Researcher: The target is a bacterial nucleotidyltransferase: MAGDQPSPLDTASAQVLRELAVRYGVRDIRVFGSRSRGDARPDSDLDLLVRVDYERGVGRRLVRFCLEASRLLGLRVDVVTERSLDPTLHARILREARALP

The starting antibody Fv is: VH: DVQLQESGPSLVKPSQTLSLTCSVTGDSLSNFPWSWIRKFPGNRLEYMGYVLLLGTTYYNPSLKSRISITRDTSKNQYYLDLNSVTTEDTATYYCANLKLTYWGQGTLVTVSA VL: DIVLTQSPATLSVTPGNSVSLSCRASQSVSSYLHWYQQKSHESPRLLIKFASTRESGIPSRFSGSGSGTDFTLSINSVETEDFGMYFCQQLLQTPATFGGGTKLEIK

Where do they meet?

Modeller: Mainly at the target's helical stretches Thr11 to Arg23 and Glu68 to Leu73, plus neighbouring loops. Numbering is sequential along each chain; antibody residues carry a chain label, and unlabelled residues are the target's. All structures and binding effects here are computed, not measured, reflecting a prediction model's judgement of the interface.

Researcher: What about heavy-chain p.Leu54Ser and p.Gly55Leu with light-chain p.Phe50Ile?

Modeller: Heavy-chain Leu54 rests against Glu19 and Val22, its backbone hydrogen-bonding to Glu19, which heavy-chain Gly55 grazes. Light-chain Phe50 covers Leu75. Computed binding drops sharply, and no reliable placement emerges. Lost hydrophobic cover or a loop deprived of glycine's flexibility could be responsible.

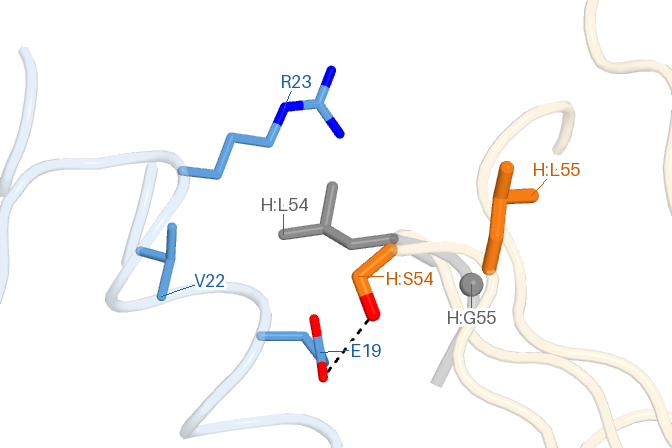
Heavy-chain p.Leu54Ser and p.Gly55Leu near Glu19, Val22 and Arg23, with old side chains gray, new ones orange and target residues blue. Dashes in these pictures mark polar contacts in a single prediction; a bond that most other predictions lack is treated as absent in the text.

Researcher: And heavy-chain p.Asn31Arg with p.Phe32Tyr?

Modeller: Heavy-chain Asn31 makes a backbone hydrogen bond to Arg71, and heavy-chain Phe32 skims Arg71 and Leu72. This variant is predicted to bind better and becomes the baseline. The arginine keeps that bond and adds a salt bridge to Glu68, which probably outweighs lying against the like-charged Arg71. The tyrosine's contact stays faint.

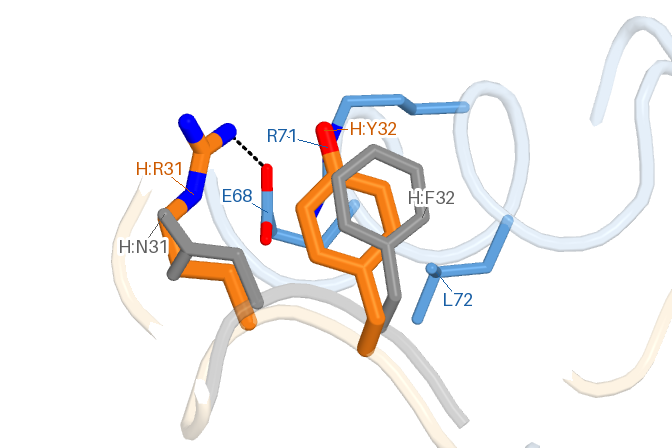
Heavy-chain p.Asn31Arg and p.Phe32Tyr beside Glu68, Arg71 and Leu72.

Researcher: What do heavy-chain p.Ser30Thr and p.Arg31Thr do?

Modeller: Heavy-chain Ser30 bonds through its backbone to Arg23, while heavy-chain Arg31 pairs with Glu68. Computed binding goes down. Heavy-chain Thr31 retains the backbone bond to Arg71, but the salt bridge and the Arg23 bond disappear, plausibly explaining the decline.

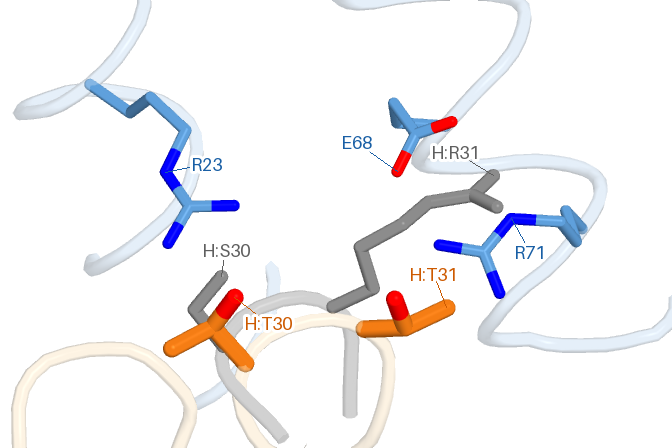
Heavy-chain p.Ser30Thr and p.Arg31Thr with Arg23, Glu68 and Arg71.

Researcher: Consider heavy-chain p.Arg31Gln and p.Leu52Glu with light-chain p.Leu92Met.

Modeller: Heavy-chain Arg31 engages Glu68 and Arg71, heavy-chain Leu52 lies on Gln15 and Glu19, and light-chain Leu92 meets Asp10 and, by backbone, Thr11. The variant is far inferior by the score. The antibody docks differently, its new residues making only glancing contacts. Losing the salt bridge and placing an acid near Glu19 may both disfavor the original arrangement.

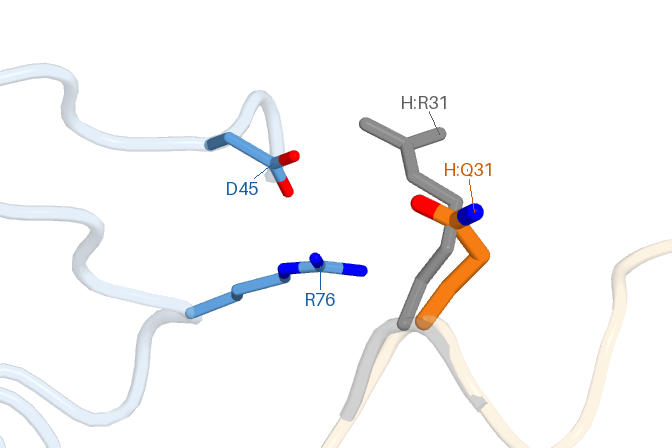
Heavy-chain p.Arg31Gln near Asp45 and Arg76, with the baseline overlaid on the variant's pose.

Researcher: How about heavy-chain p.Leu52Trp and p.Leu53Asp with light-chain p.Lys49Asp?

Modeller: Heavy-chain Leu52 contacts Gln15 and Glu19. Heavy-chain Leu53 nestles against Leu20 and Leu72, with backbone bonds to Glu19 and Arg23. Light-chain Lys49, in the framework, brushes Gly74. Predicted binding is much worse, with no dependable docking. Burying aspartate among leucines is likely costly, though the other mutations may contribute.

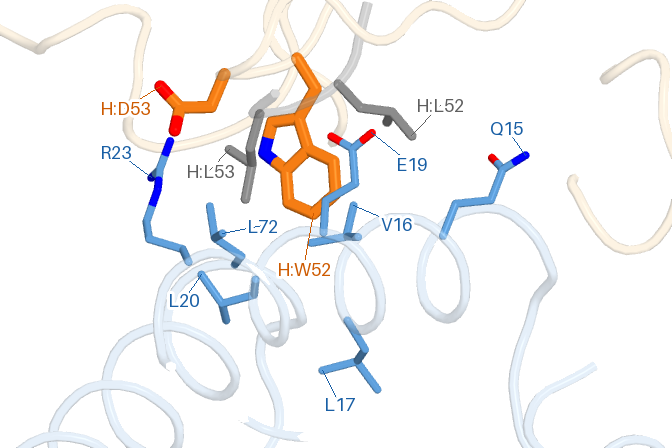
Heavy-chain p.Leu52Trp and p.Leu53Asp overlaid on the baseline's pose near Gln15, Glu19, Leu20 and Leu72.

Researcher: And heavy-chain p.Leu53Ile with p.Leu98Lys?

Modeller: Heavy-chain Leu53 occupies the Leu20 and Leu72 patch, and heavy-chain Leu98 sits on Ala12. Computed binding falls steeply, leaving the complex's arrangement uncertain. Isoleucine branches closer to the backbone and may fit poorly, or lysine's charge may be unwelcome beside Ala12.

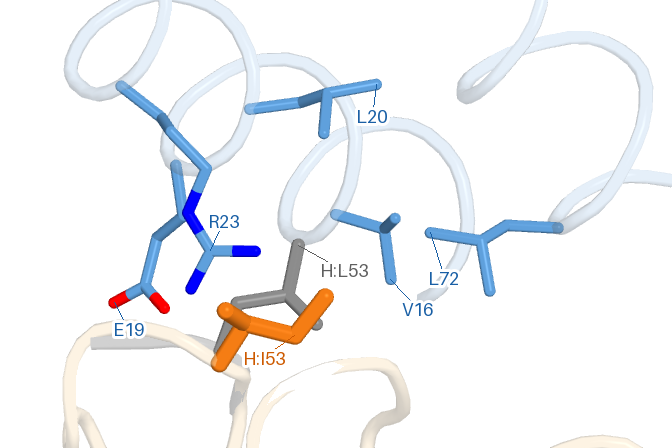
Heavy-chain p.Leu53Ile overlaid on the baseline's pose near Glu19, Leu20, Arg23 and Leu72.

Researcher: What follows from heavy-chain p.Leu52Phe and p.Lys99Arg?

Modeller: Heavy-chain Leu52 touches Gln15 and Glu19; heavy-chain Lys99 forms a salt bridge with Asp10 and a hydrogen bond with Ser13. Computed binding goes up, making this the baseline. The phenylalanine spans Ala12, Gln15 and Val16, while the arginine switches to Leu73, bonding to its backbone. Broader nonpolar coverage may compensate for the lost salt bridge and heavy-chain Tyr50's lost bond to Gln15.

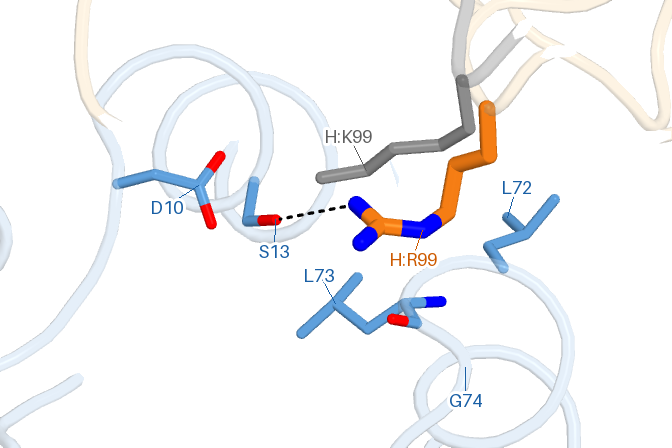
Heavy-chain p.Lys99Arg among Asp10, Ser13 and Leu73.

Researcher: Take heavy-chain p.Thr56Asn with p.Leu98Phe.

Modeller: Heavy-chain Thr56 hydrogen-bonds to Glu19, and heavy-chain Leu98 covers Ala12. The pair is predicted to bind worse. The asparagine keeps the Glu19 bond and the phenylalanine additionally reaches Ser13 and Val16, so the contacts don't explain the drop.

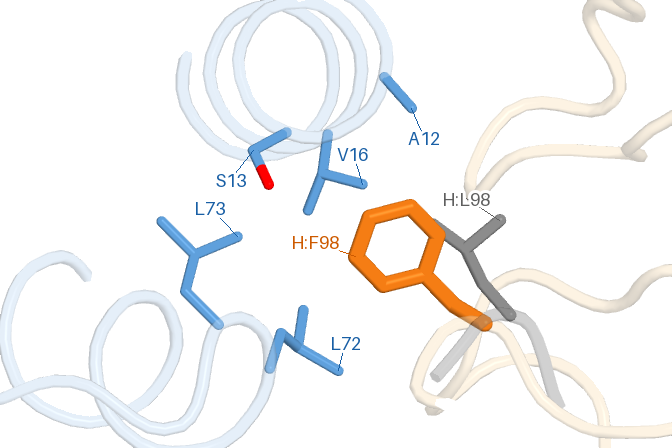
Heavy-chain p.Leu98Phe beside Ala12, Ser13 and Val16.

Researcher: What about heavy-chain p.Arg99Lys with light-chain p.Leu91Met and p.Thr94Glu?

Modeller: Heavy-chain Arg99 holds Leu73, light-chain Leu91 leans on Ala12, and light-chain Thr94 grazes Thr11. This combination is superior by the score and becomes the baseline. The lysine regains Asp10 and Ser13 while still touching Leu73, and heavy-chain Phe52 extends to Glu19. Both new light-chain residues make little contact, so the restored salt bridge is a plausible but unisolated cause.

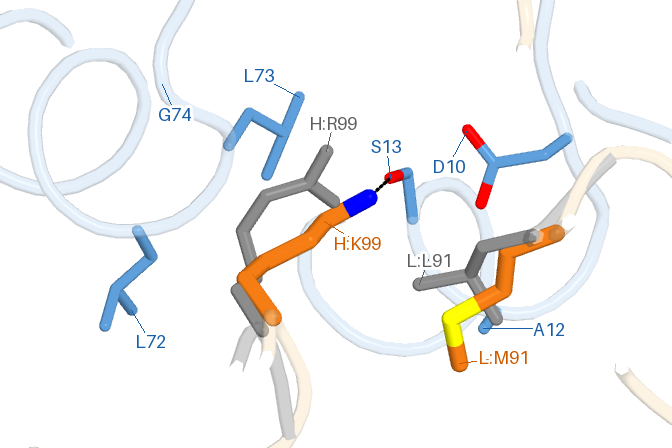
Heavy-chain p.Arg99Lys and light-chain p.Leu91Met around Asp10, Ala12, Ser13 and Leu73.

Researcher: And heavy-chain p.Pro33Gly with light-chain p.Leu92Arg and p.Glu94Asp?

Modeller: Heavy-chain Pro33 skims Val16 and Leu72, light-chain Leu92 rests on Asp10, and light-chain Glu94 brushes Thr11 and Ala12. The prediction is for much worse binding. The arginine bonds to Ser7's backbone and the aspartate to Thr11, but the glycine has no stable contact and heavy-chain Leu98 leaves Ala12. Removing proline may loosen the loop.

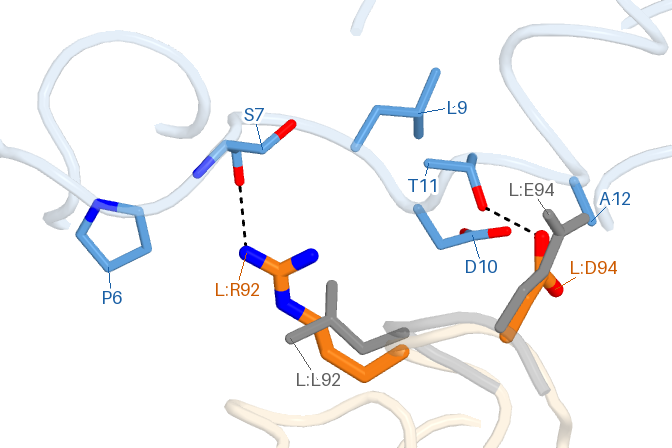
Light-chain p.Leu92Arg and p.Glu94Asp near Ser7, Asp10 and Thr11.

Researcher: How do heavy-chain p.Leu53Trp and p.Thr56Asp fare?

Modeller: Heavy-chain Leu53 fits against Leu20 and Leu72, and heavy-chain Thr56 bonds to Glu19. By the score, this variant is markedly inferior. The antibody relocates, putting tryptophan on Arg83 and Ser84 and aspartate by the Gly59 and Arg60 backbone. Excess bulk at the leucine patch or repulsion from Glu19 could displace it.

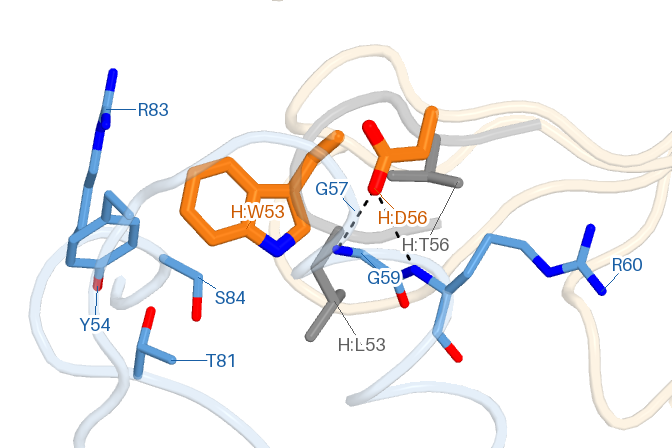
Heavy-chain p.Leu53Trp and p.Thr56Asp near Gly59, Arg60, Arg83 and Ser84, with the baseline overlaid on the variant's pose.

Researcher: Consider heavy-chain p.Ser30Glu with p.Arg31Tyr.

Modeller: Heavy-chain Ser30 has its backbone bond to Arg23, and heavy-chain Arg31 links to Glu68 and Arg71. Computed binding goes down a long way. The glutamate forms a salt bridge with Arg23 and the tyrosine lies against that same residue, but heavy-chain Leu53 loses its Arg23 bond. The new pairing apparently cannot replace this and the vanished Glu68 and Arg71 links.

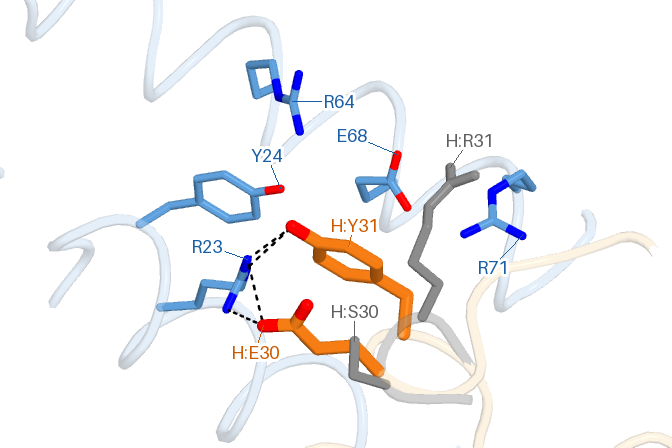
Heavy-chain p.Ser30Glu and p.Arg31Tyr with Arg23, Glu68 and Arg71.

Researcher: What about heavy-chain p.Leu98Phe with light-chain p.Leu92Arg?

Modeller: These leucines contact Ala12 and Asp10, respectively. The variant is predicted to bind far worse. The phenylalanine adds Val16, but the arginine only skims Pro6, Ser7, Leu9 and Asp10. Heavy-chain Lys99 loses its Asp10 salt bridge and light-chain Tyr32 its Arg35 bond, suggesting a disturbed polar network.

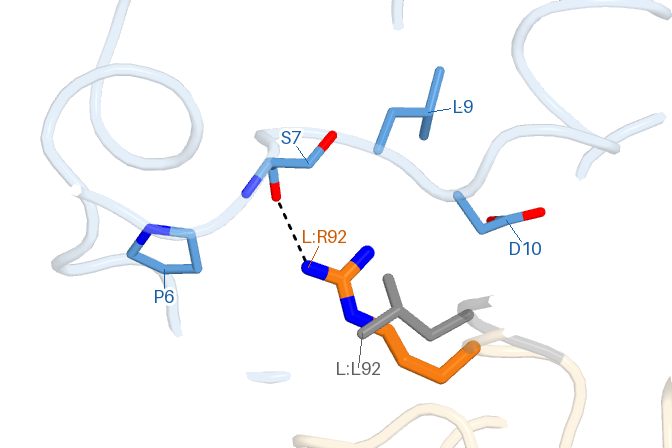
Light-chain p.Leu92Arg beside Pro6, Ser7, Leu9 and Asp10.

Researcher: And heavy-chain p.Ser30Asp with light-chain p.Leu92Tyr?

Modeller: Heavy-chain Ser30 bonds to Arg23, and light-chain Leu92 lies on Asp10. Computed binding is essentially unchanged, so the baseline stays. The aspartate preserves the backbone bond, while the tyrosine settles against Ser7 and bonds to its backbone, probably an even trade.

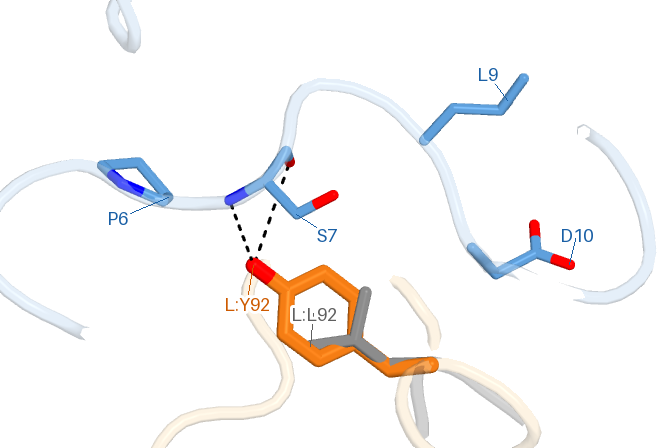
Light-chain p.Leu92Tyr near Ser7 and Asp10.

Researcher: What of heavy-chain p.Tyr32Phe with light-chain p.Tyr32Asn?

Modeller: Heavy-chain Tyr32 now lies against Arg71 and hydrogen-bonds to it. Light-chain Tyr32 covers Leu9 and Asp10, bonding to Arg35 and Pro8's backbone. The variant is about level by the score, and the baseline stands. The phenylalanine still touches Arg71, and the asparagine bonds to Asp10. Neither tyrosine seems essential, although the new bond may offset some loss.

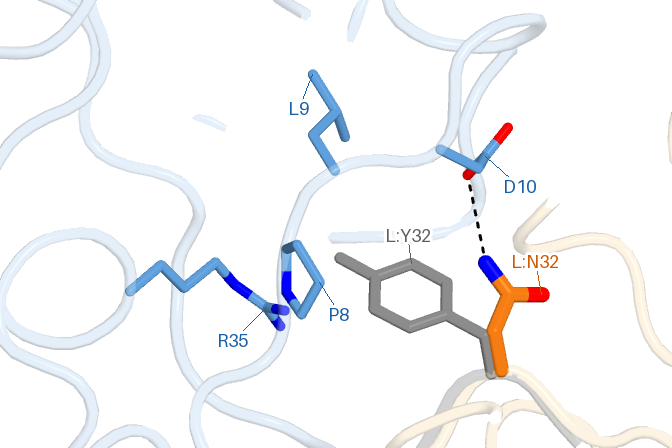
Light-chain p.Tyr32Asn among Pro8, Leu9, Asp10 and Arg35.

Researcher: And heavy-chain p.Pro33Phe and p.Leu54Asn with light-chain p.Glu94Tyr?

Modeller: Heavy-chain Pro33 lightly meets Val16 and Leu72, heavy-chain Leu54 covers Glu19 and Val22, and light-chain Glu94 grazes Thr11 and Ala12. Computed binding plunges, with no trustworthy placement. As with serine earlier, a polar replacement for heavy-chain Leu54 may leave Val22 uncovered, though losing proline could also matter.

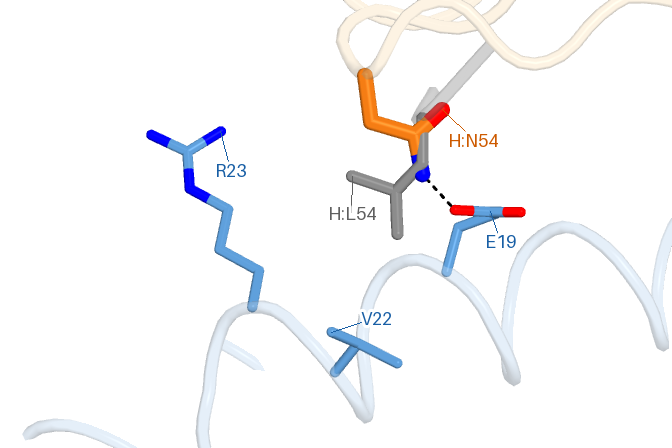
Heavy-chain p.Leu54Asn near Glu19, Val22 and Arg23.

Researcher: Which design comes out best overall?

Modeller: The baseline carrying heavy-chain p.Asn31Arg, p.Phe32Tyr and p.Leu52Phe with light-chain p.Leu91Met and p.Thr94Glu. It is predicted to bind far better than the start, with a confidently modelled interface.

Its sequence is: VH: DVQLQESGPSLVKPSQTLSLTCSVTGDSLSRYPWSWIRKFPGNRLEYMGYVFLLGTTYYNPSLKSRISITRDTSKNQYYLDLNSVTTEDTATYYCANLKLTYWGQGTLVTVSA VL: DIVLTQSPATLSVTPGNSVSLSCRASQSVSSYLHWYQQKSHESPRLLIKFASTRESGIPSRFSGSGSGTDFTLSINSVETEDFGMYFCQQMLQEPATFGGGTKLEIK

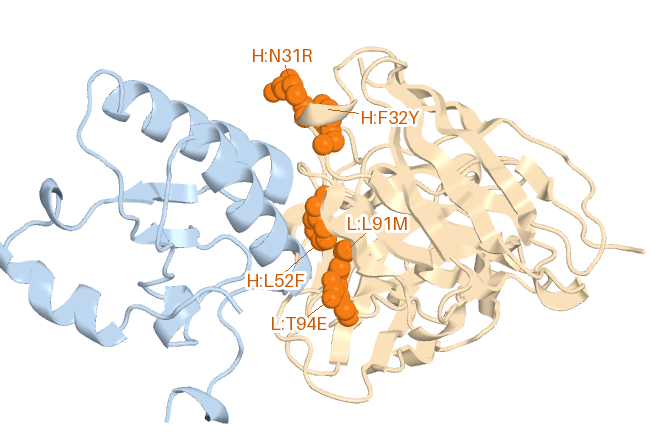
The final complex, with the target pale blue, the antibody pale orange and side chains differing from the start as orange spheres.

Researcher: What does this target want from a binder?

Modeller: The predictions favor a hydrophobic core flanked by salt bridges, although grouped mutations leave individual contributions uncertain. On the heavy chain, that means Phe52 across Ala12, Gln15 and Val16, Leu53 against Leu20 and Leu72, Leu54 on Val22, and Leu98 on Ala12. Heavy-chain Thr56 and the neighbouring backbone hydrogen-bond to Glu19, while heavy-chain Arg31 and Lys99 supply positive charges for Glu68 and Asp10. Light-chain positions 32 and 92 and heavy-chain position 30 tolerate some variation.

The predictions disfavor variants that put acids near Glu19, enlarge heavy-chain Leu98, introduce light-chain Arg92, or replace heavy-chain Arg31, Pro33, Leu53 or Leu54.